Interviewer: The target is a DUF3168 domain-containing protein from Aeromicrobium: MTSLVAAVDFMIADLKELEYDGQPLRVTPRLEDVQPPCVWVALESIDHLSAVGEMTLRLFLIAPAMDEYRALKVLGPLLDQVLTVVSPTEATTVVGISPTNQLRDLAALRVTTTVVT

The starting nanobody, numbered sequentially along the chain, is: QVQLQESGGGLVQPGGSLRLSCAASGFTFSDAVMRWYRQAPGEEREFVAFIAIDGSRTNYADSVKGRFTISRDNGKNTLYLQMNSLKPEDTAVYFCVARGKNYVLSWGQGTQVTVSS

The two are predicted to dock like this:
């Protein structure tokens, strides 16, 4: 059985193959380690309704503190990169994220995917 | 079930070339991130190359940059590794690895590459 941490770690490894603005993409499983622009990988839920477990991962593509329009200029290219290694299972949505190490809410995109255990 | 079958290995002289193939079945190949790894006798498995779902991004271990080229044909469900300017240090069993949307890491059986005078 795949450990819960293993699913997150596999996703992080794929995302770390990407670049943003000529630099390695920053990727973290920990909200307190968010340093935008970056991706936060979260385990959202586990579904055991059948013999095969199904885990929902949410990837939060996070922009630095800025107005929403400028945030889209950051988030668009970031999403394009992420979609080369992730096949979403739901529509990508715009959300606000309040990381514990940041002074204010940040604009983000939420990308959702499912991993079968 | 997921199946990965490597081929194209063999004996080659230093400076020579080989093209490895990895035939995939049992999953949606176009949704999977693919990698090549290699393992020399008595050594740990070593990362060689990475390719994104659509082939838009590739990354390589420093030891093979400029000599090896990873590519994929999503229409034929096949991953490739073109190896040029081969060195004795490239001698190893080469494995293809898949990680897709609904399954954990899967490994092929391996193909032997031997670079010797």
């Amino acid at each position: 059985m795949t450990s819960l941490v293993a699913a997150v770690d596999f996703m992080i490894a794929d995302l770390k193959e990407l670049e943003y603005d000529g630099q390695p993409l920053r990727v973290t499983p920990r909200l307190e380690d968010v340093q935008p622009p970056c991706v936060w990988v979260a385990l959202e839920s586990i579904d055991h309704l059948s013999a095969v477990g199904e885990m929902t991962l949410r990837l939060f593509l996070i922009a630095p503190a800025m107005d929403e329009y400028r945030a889209l200029k950051v988030l668009g290219p970031l999403l394009d990169q992420v979609l080369t290694v992730v096949s979403p299972t739901e529509a990508t949505t715009v959300v606000g994220i309040s990381p514990t190490n940041q002074l204010r809410d940040l604009a983000a995109l939420r990308v959702t995917t499912t991993v079968v255990t | 079930q997921v199946q990965l079958q490597e081929s194209g290995g063999g004996l080659v002289q230093p400076g020579g070339s080989l093209r490895l193939s990895c035939a995939a079945s049992g999953f949606t190949f176009s949704d999977a991130v693919m990698r090549w790894y290699r393992q020399a006798p008595g050594e740990e498995r070593e990362f060689v190359a990475f390719i994104a779902i659509d082939g838009s991004r590739t990354n390589y271990a420093d030891s093979v940059k400029g000599r090896f080229t990873i590519s994929r044909d999503n229409g034929k469900n096949t991953l490739y590794l073109q190896m040029n300017s081969l060195k004795p240090e490239d001698t190893a069993v080469y494995f293809c690895v898949a990680r897709g949307k609904n399954y954990v890491l899967s490994w092929g059986q391996g193909t032997q590459v031997t670079v010797s005078s």

Designer: Every structure and binding outcome here comes from a computed prediction of the interface, not a measurement.

Interviewer: Take R57N/L105S. In CDR2, R57 touches target L18, salt-bridges E19 and hydrogen-bonds Q81; in CDR3, L105 rests on target F10. Does the mutant bind more tightly?

Designer: Far more tightly, by prediction, so it becomes the incumbent. N57 gives up E19, keeps L18 and Q81, and adds a hydrogen bond to T84. S105 has no lasting contact. A short amide may fit better, though neither mutation can be credited alone.

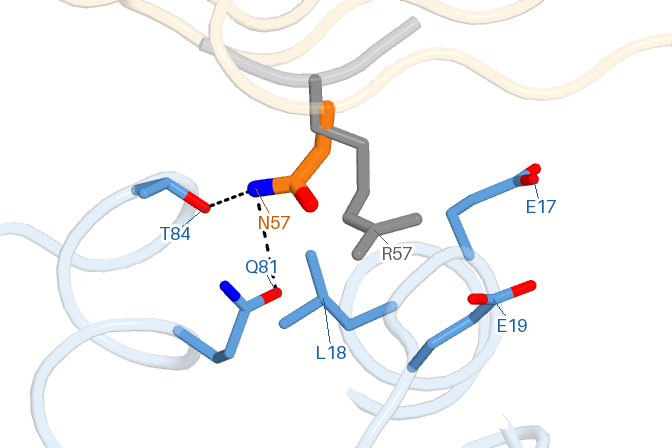
R57N beside target L18, E19, Q81 and T84, with the old side chain gray, the new orange and the target blue. Dashes in these pictures mark polar contacts in a single prediction; the text goes by what most predictions agree on, which may be fewer bonds.

Interviewer: CDR3's R99 packs against and salt-bridges target D14. True or false: R99E would cost binding.

Designer: True, the predicted loss is large, with no reliable placement. Glutamate probably repels the aspartate that arginine attracts.

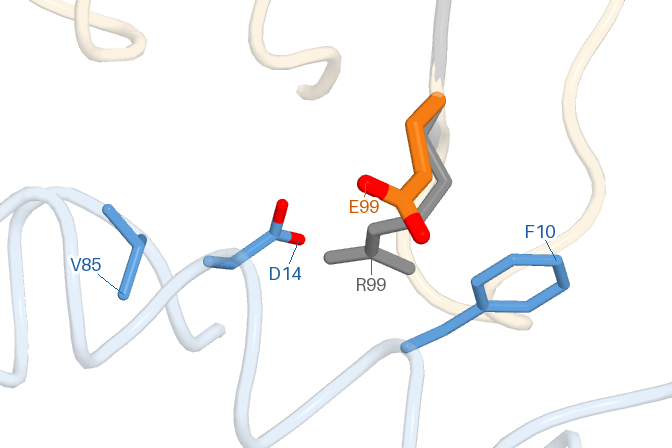
R99E overlaid on the earlier pose, near target F10 and D14.

Interviewer: CDR2's I53 packs on target T84, with a hydrogen bond between their backbones. Is I53V enhancing, neutral or detrimental?

Designer: Detrimental, in the model. Both contacts survive, but binder R99 stops packing on D14. Valine may fill the site less well.

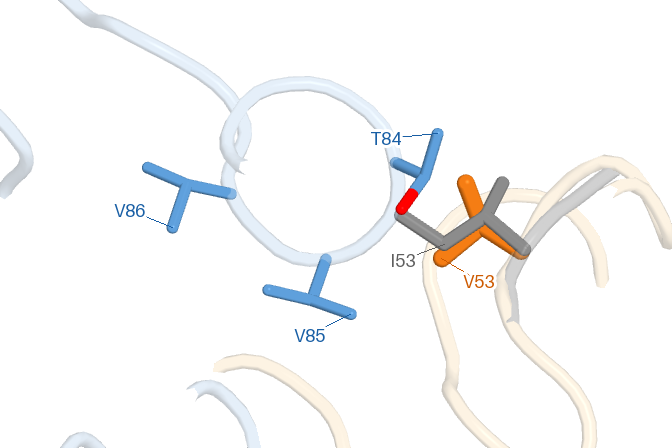
I53V beside target T84, V85 and V86.

Interviewer: CDR1's R35 salt-bridges target D14 and E17. Does R35K favour or disfavour the complex?

Designer: It is predicted to disfavour it strongly, leaving the pose uncertain. Lysine keeps the charge, so bridging both acids probably takes arginine's reach and broad guanidinium group.

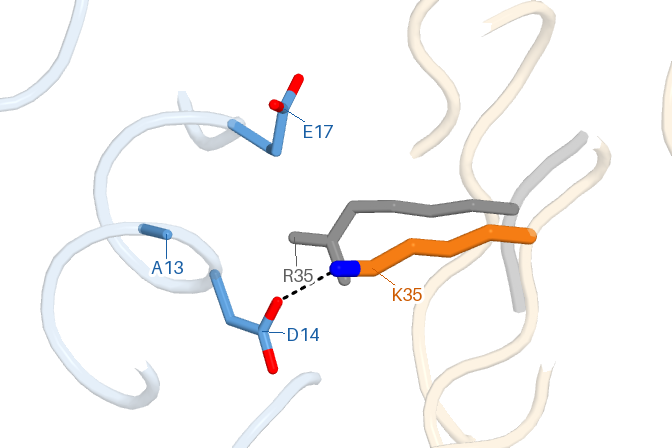
R35K near target A13, D14 and E17.

Interviewer: CDR2's N59 hydrogen-bonds target E17. Say whether N59Y raises binding.

Designer: It doesn't; predicted binding falls sharply and no dependable pose emerges. Tyrosine likely cannot reproduce the short amide's bond.

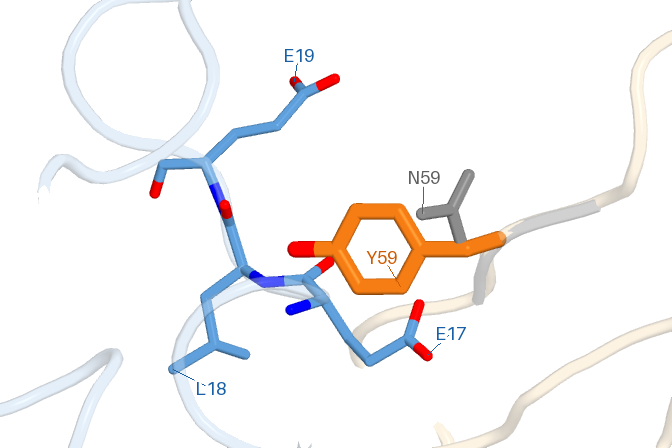
N59Y overlaid on the earlier pose, near target E17 and L18.

Interviewer: CDR2's F50 lies against target E17. Can F50W be regarded as beneficial?

Designer: No, it is computed to be very harmful, with no trustworthy arrangement. The larger ring may crowd E17 and its partners.

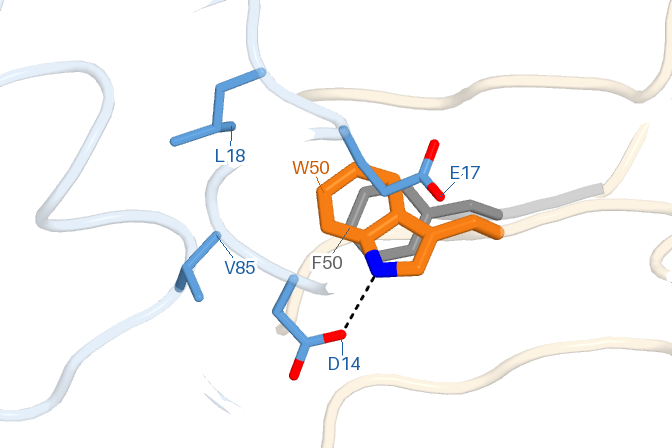
F50W near target D14, E17 and L18.

Interviewer: F50R/Y103M changes that same E17 contact and CDR3's Y103, which touches target A6, A7, F10, M55 and V115 through T117, bonding backbone to backbone with V116. Is binding tighter than the incumbent's?

Designer: No, it is expected to be far weaker, and the pose is unresolved. Two packing rings disappear together, so either could be responsible.

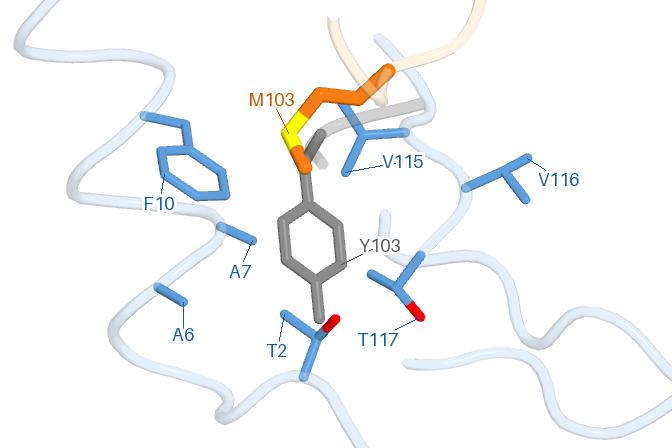
Y103M near target A7, F10 and V116.

Interviewer: R35 pairs with the target's two acids, and CDR2's A52 sits against target T84. True or false: R35Y/A52D would cost binding.

Designer: True, heavily, says the prediction, which finds no convincing complex. Losing the salt bridges could suffice, though a charge pressed against T84 may also hurt.

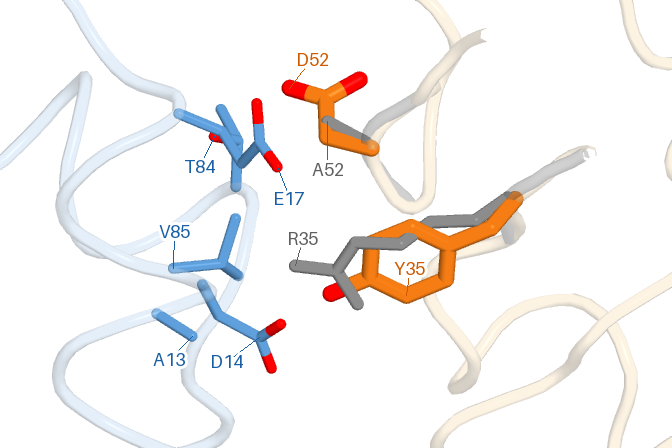
R35Y/A52D overlaid on the earlier pose, near target D14, E17 and T84.

Interviewer: Classify A52S/Y103H, which alters that T84 contact and the tyrosine's broad patch around target F10 and V116.

Designer: Enhancing, as modelled, and it becomes the incumbent. S52 still packs on T84. H103 touches A7, F10, V115 and T117 and hydrogen-bonds V116's backbone. Keeping one residue small and the other a ring probably preserves the fit, but the contacts don't explain the gain.

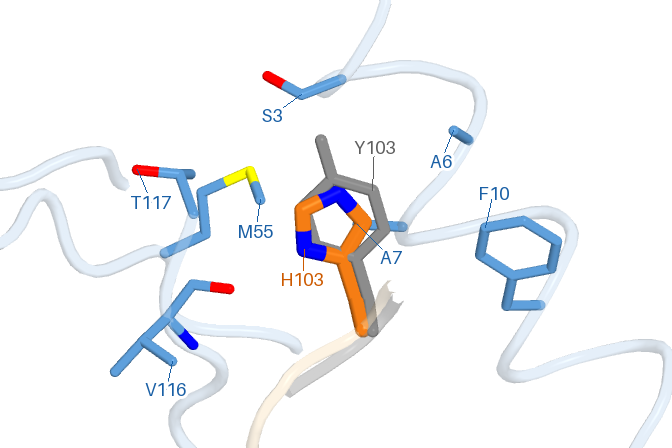
Y103H among target A7, F10, V116 and T117.

Interviewer: I53 now touches target T84 and V85 and retains its backbone bond. Does I53F favour the complex?

Designer: It does, by prediction, and is carried forward. F53 keeps those contacts and reaches V86, although binder D54 leaves T84. The ring probably covers more of this nonpolar stretch.

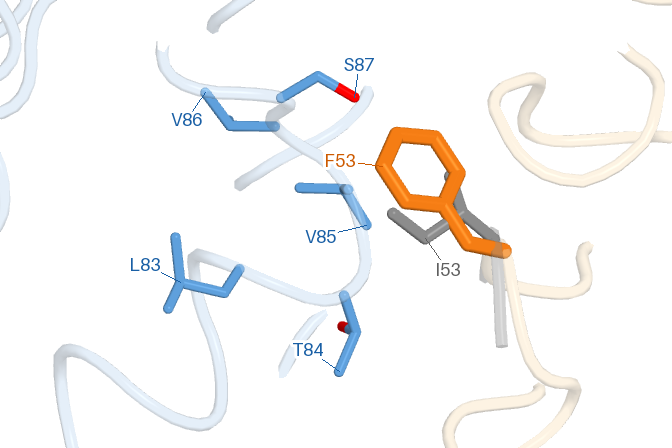
I53F beside target T84, V85 and V86.

Interviewer: CDR1's D31 only grazes target S87. Say whether D31R raises binding.

Designer: It does in the model, and joins the incumbent. R31 hydrogen-bonds S87, plausibly helped by its length. Positive charge may also suit this acidic target.

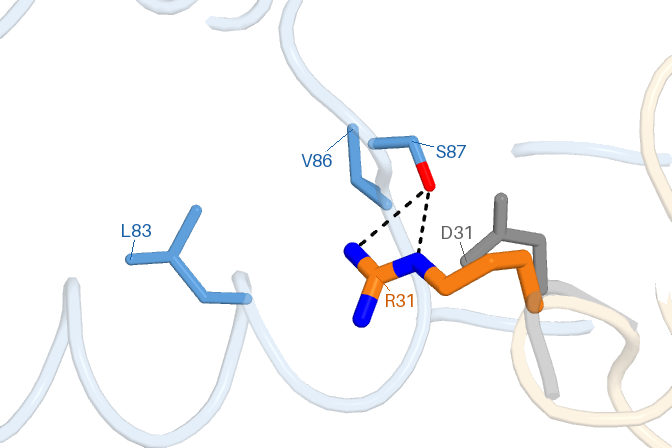
D31R near target V86 and S87.

Interviewer: F53 covers target T84 through V86, while N57 touches L18 and hydrogen-bonds Q81 and T84. Is F53A/N57V beneficial?

Designer: No, it is predicted to be severely detrimental, without a settled pose. Alanine removes the ring and valine cannot make those side-chain bonds; both may matter.

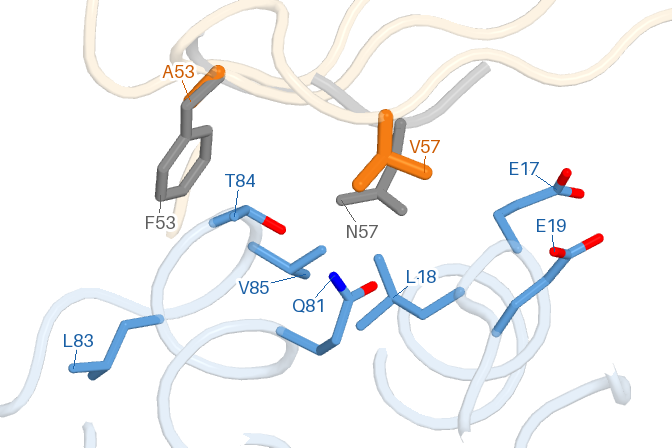
F53A/N57V near target L18, Q81, T84 and V85.

Interviewer: CDR3's N102 brushes target V116 and T117. H103 now contacts target S3, A7, M55, V115 and T117 and bonds to V116's backbone. Does N102S/H103I bind more tightly than the incumbent?

Designer: No, less tightly, by prediction. Both new residues merely skim V116. Losing histidine's packing and bonds seems the likelier cause, though it isn't isolated.

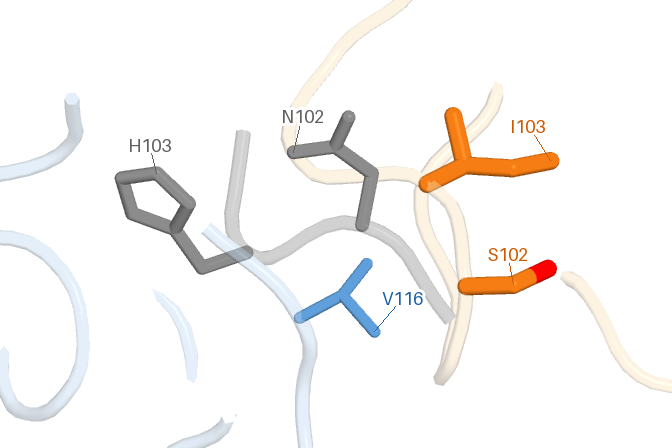
N102S/H103I near target V116, with the old binder overlaid on the new pose.

Interviewer: N59 bonds to target E17, and CDR3's V104 packs on target F10. True or false: N59M/V104P would cost binding.

Designer: True, the computed loss is large and the placement unreliable. Methionine cannot donate the amide's bond, and proline may distort the loop.

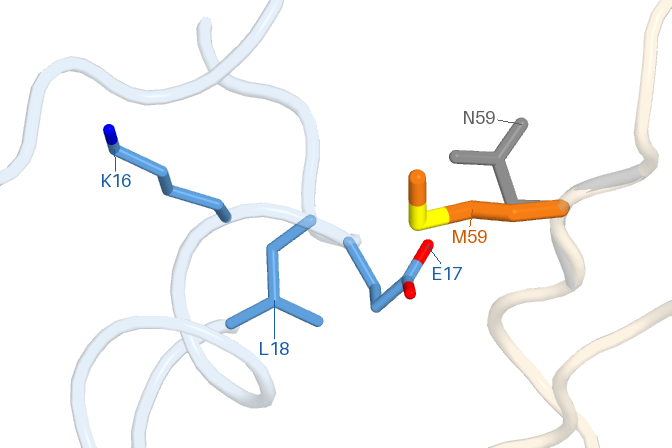
N59M overlaid on the earlier pose, near target E17.

Interviewer: S52 rests against target T84. Is S52N enhancing, neutral or detrimental?

Designer: Strongly detrimental, as predicted. N52 packs on and hydrogen-bonds T84, binder N59 gains a bond to E17's backbone, and binder N102 packs on V116. However, binder R35, N57 and K101 lose hydrogen bonds to target A13, T84 and V116, respectively. The extra bulk probably shifts the whole interface.

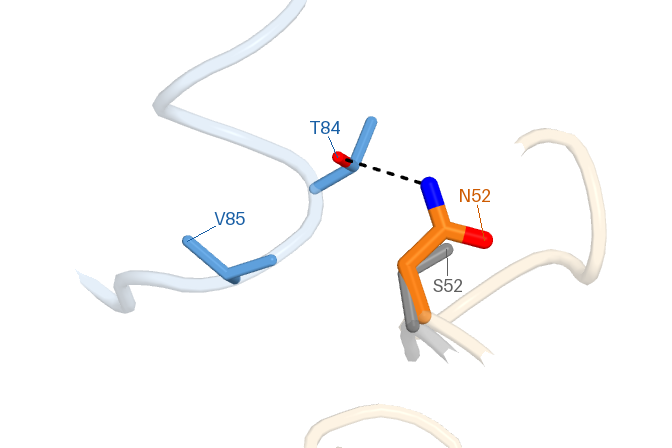
S52N beside target T84 and V85.

Interviewer: N59A/H103R replaces the amide bonded to target E17 and the ring beside target V116. Is the complex favoured?

Designer: It is heavily disfavoured in the model, with no credible pose. Alanine forfeits the bond, and arginine may suit that largely nonpolar patch poorly; their effects can't be separated.

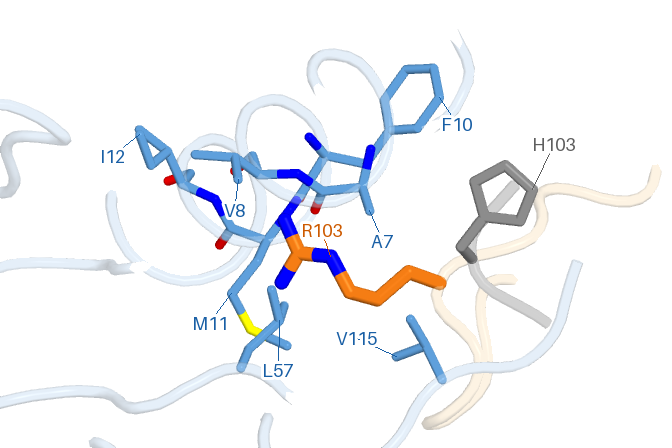
H103R overlaid on the earlier pose, near target A7, F10 and V115.

Interviewer: F53 lies along target T84 through V86, and R99 touches target F10 and salt-bridges D14. Say whether F53L/R99K raises binding.

Designer: It doesn't; predicted binding drops steeply and the pose becomes uncertain. Both swaps are conservative, but the ring's or the guanidinium's shape may matter.

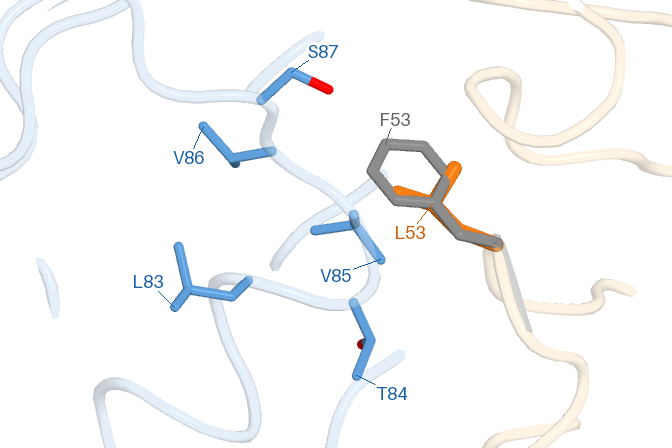
F53L overlaid on the earlier pose, near target T84, V85 and V86.

Interviewer: Which design is best overall?

Designer: The one carrying D31R/A52S/I53F/R57N/Y103H/L105S, with a confidently modelled interface and far better predicted binding than the start: QVQLQESGGGLVQPGGSLRLSCAASGFTFSRAVMRWYRQAPGEEREFVAFISFDGSNTNYADSVKGRFTISRDNGKNTLYLQMNSLKPEDTAVYFCVARGKNHVSSWGQGTQVTVSS

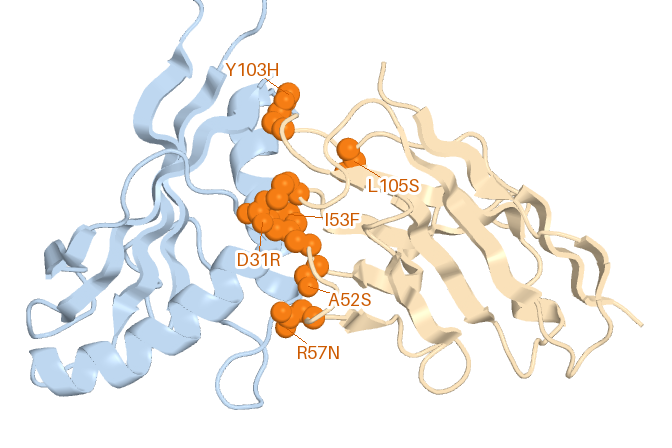
The final complex, with the target pale blue, the binder pale orange and changed side chains as orange spheres.

Interviewer: What does this target want from a binder?

Designer: Against the helix bearing target D14 and E17, the predictions favour arginines at binder positions 35 and 99, with F50 and the amide of N59 meeting E17. Around target T84 through S87, they favour a small residue at 52, phenylalanine at 53, asparagine at 57 and arginine at 31. In CDR3, the preferred arrangement has a ring at 103 against target A7, M55 and V115, backbone bonds from 101 and 103 to target V116, and V104 on target F10. Support for S52, N57, H103 and V104 comes only from paired mutations or modelled contacts.

The predictions argue against an acid at 99, lysine at 35, extra bulk at 50, 52 or 59, and shrinking 53. Even a new hydrogen bond can be a poor trade when it unsettles others.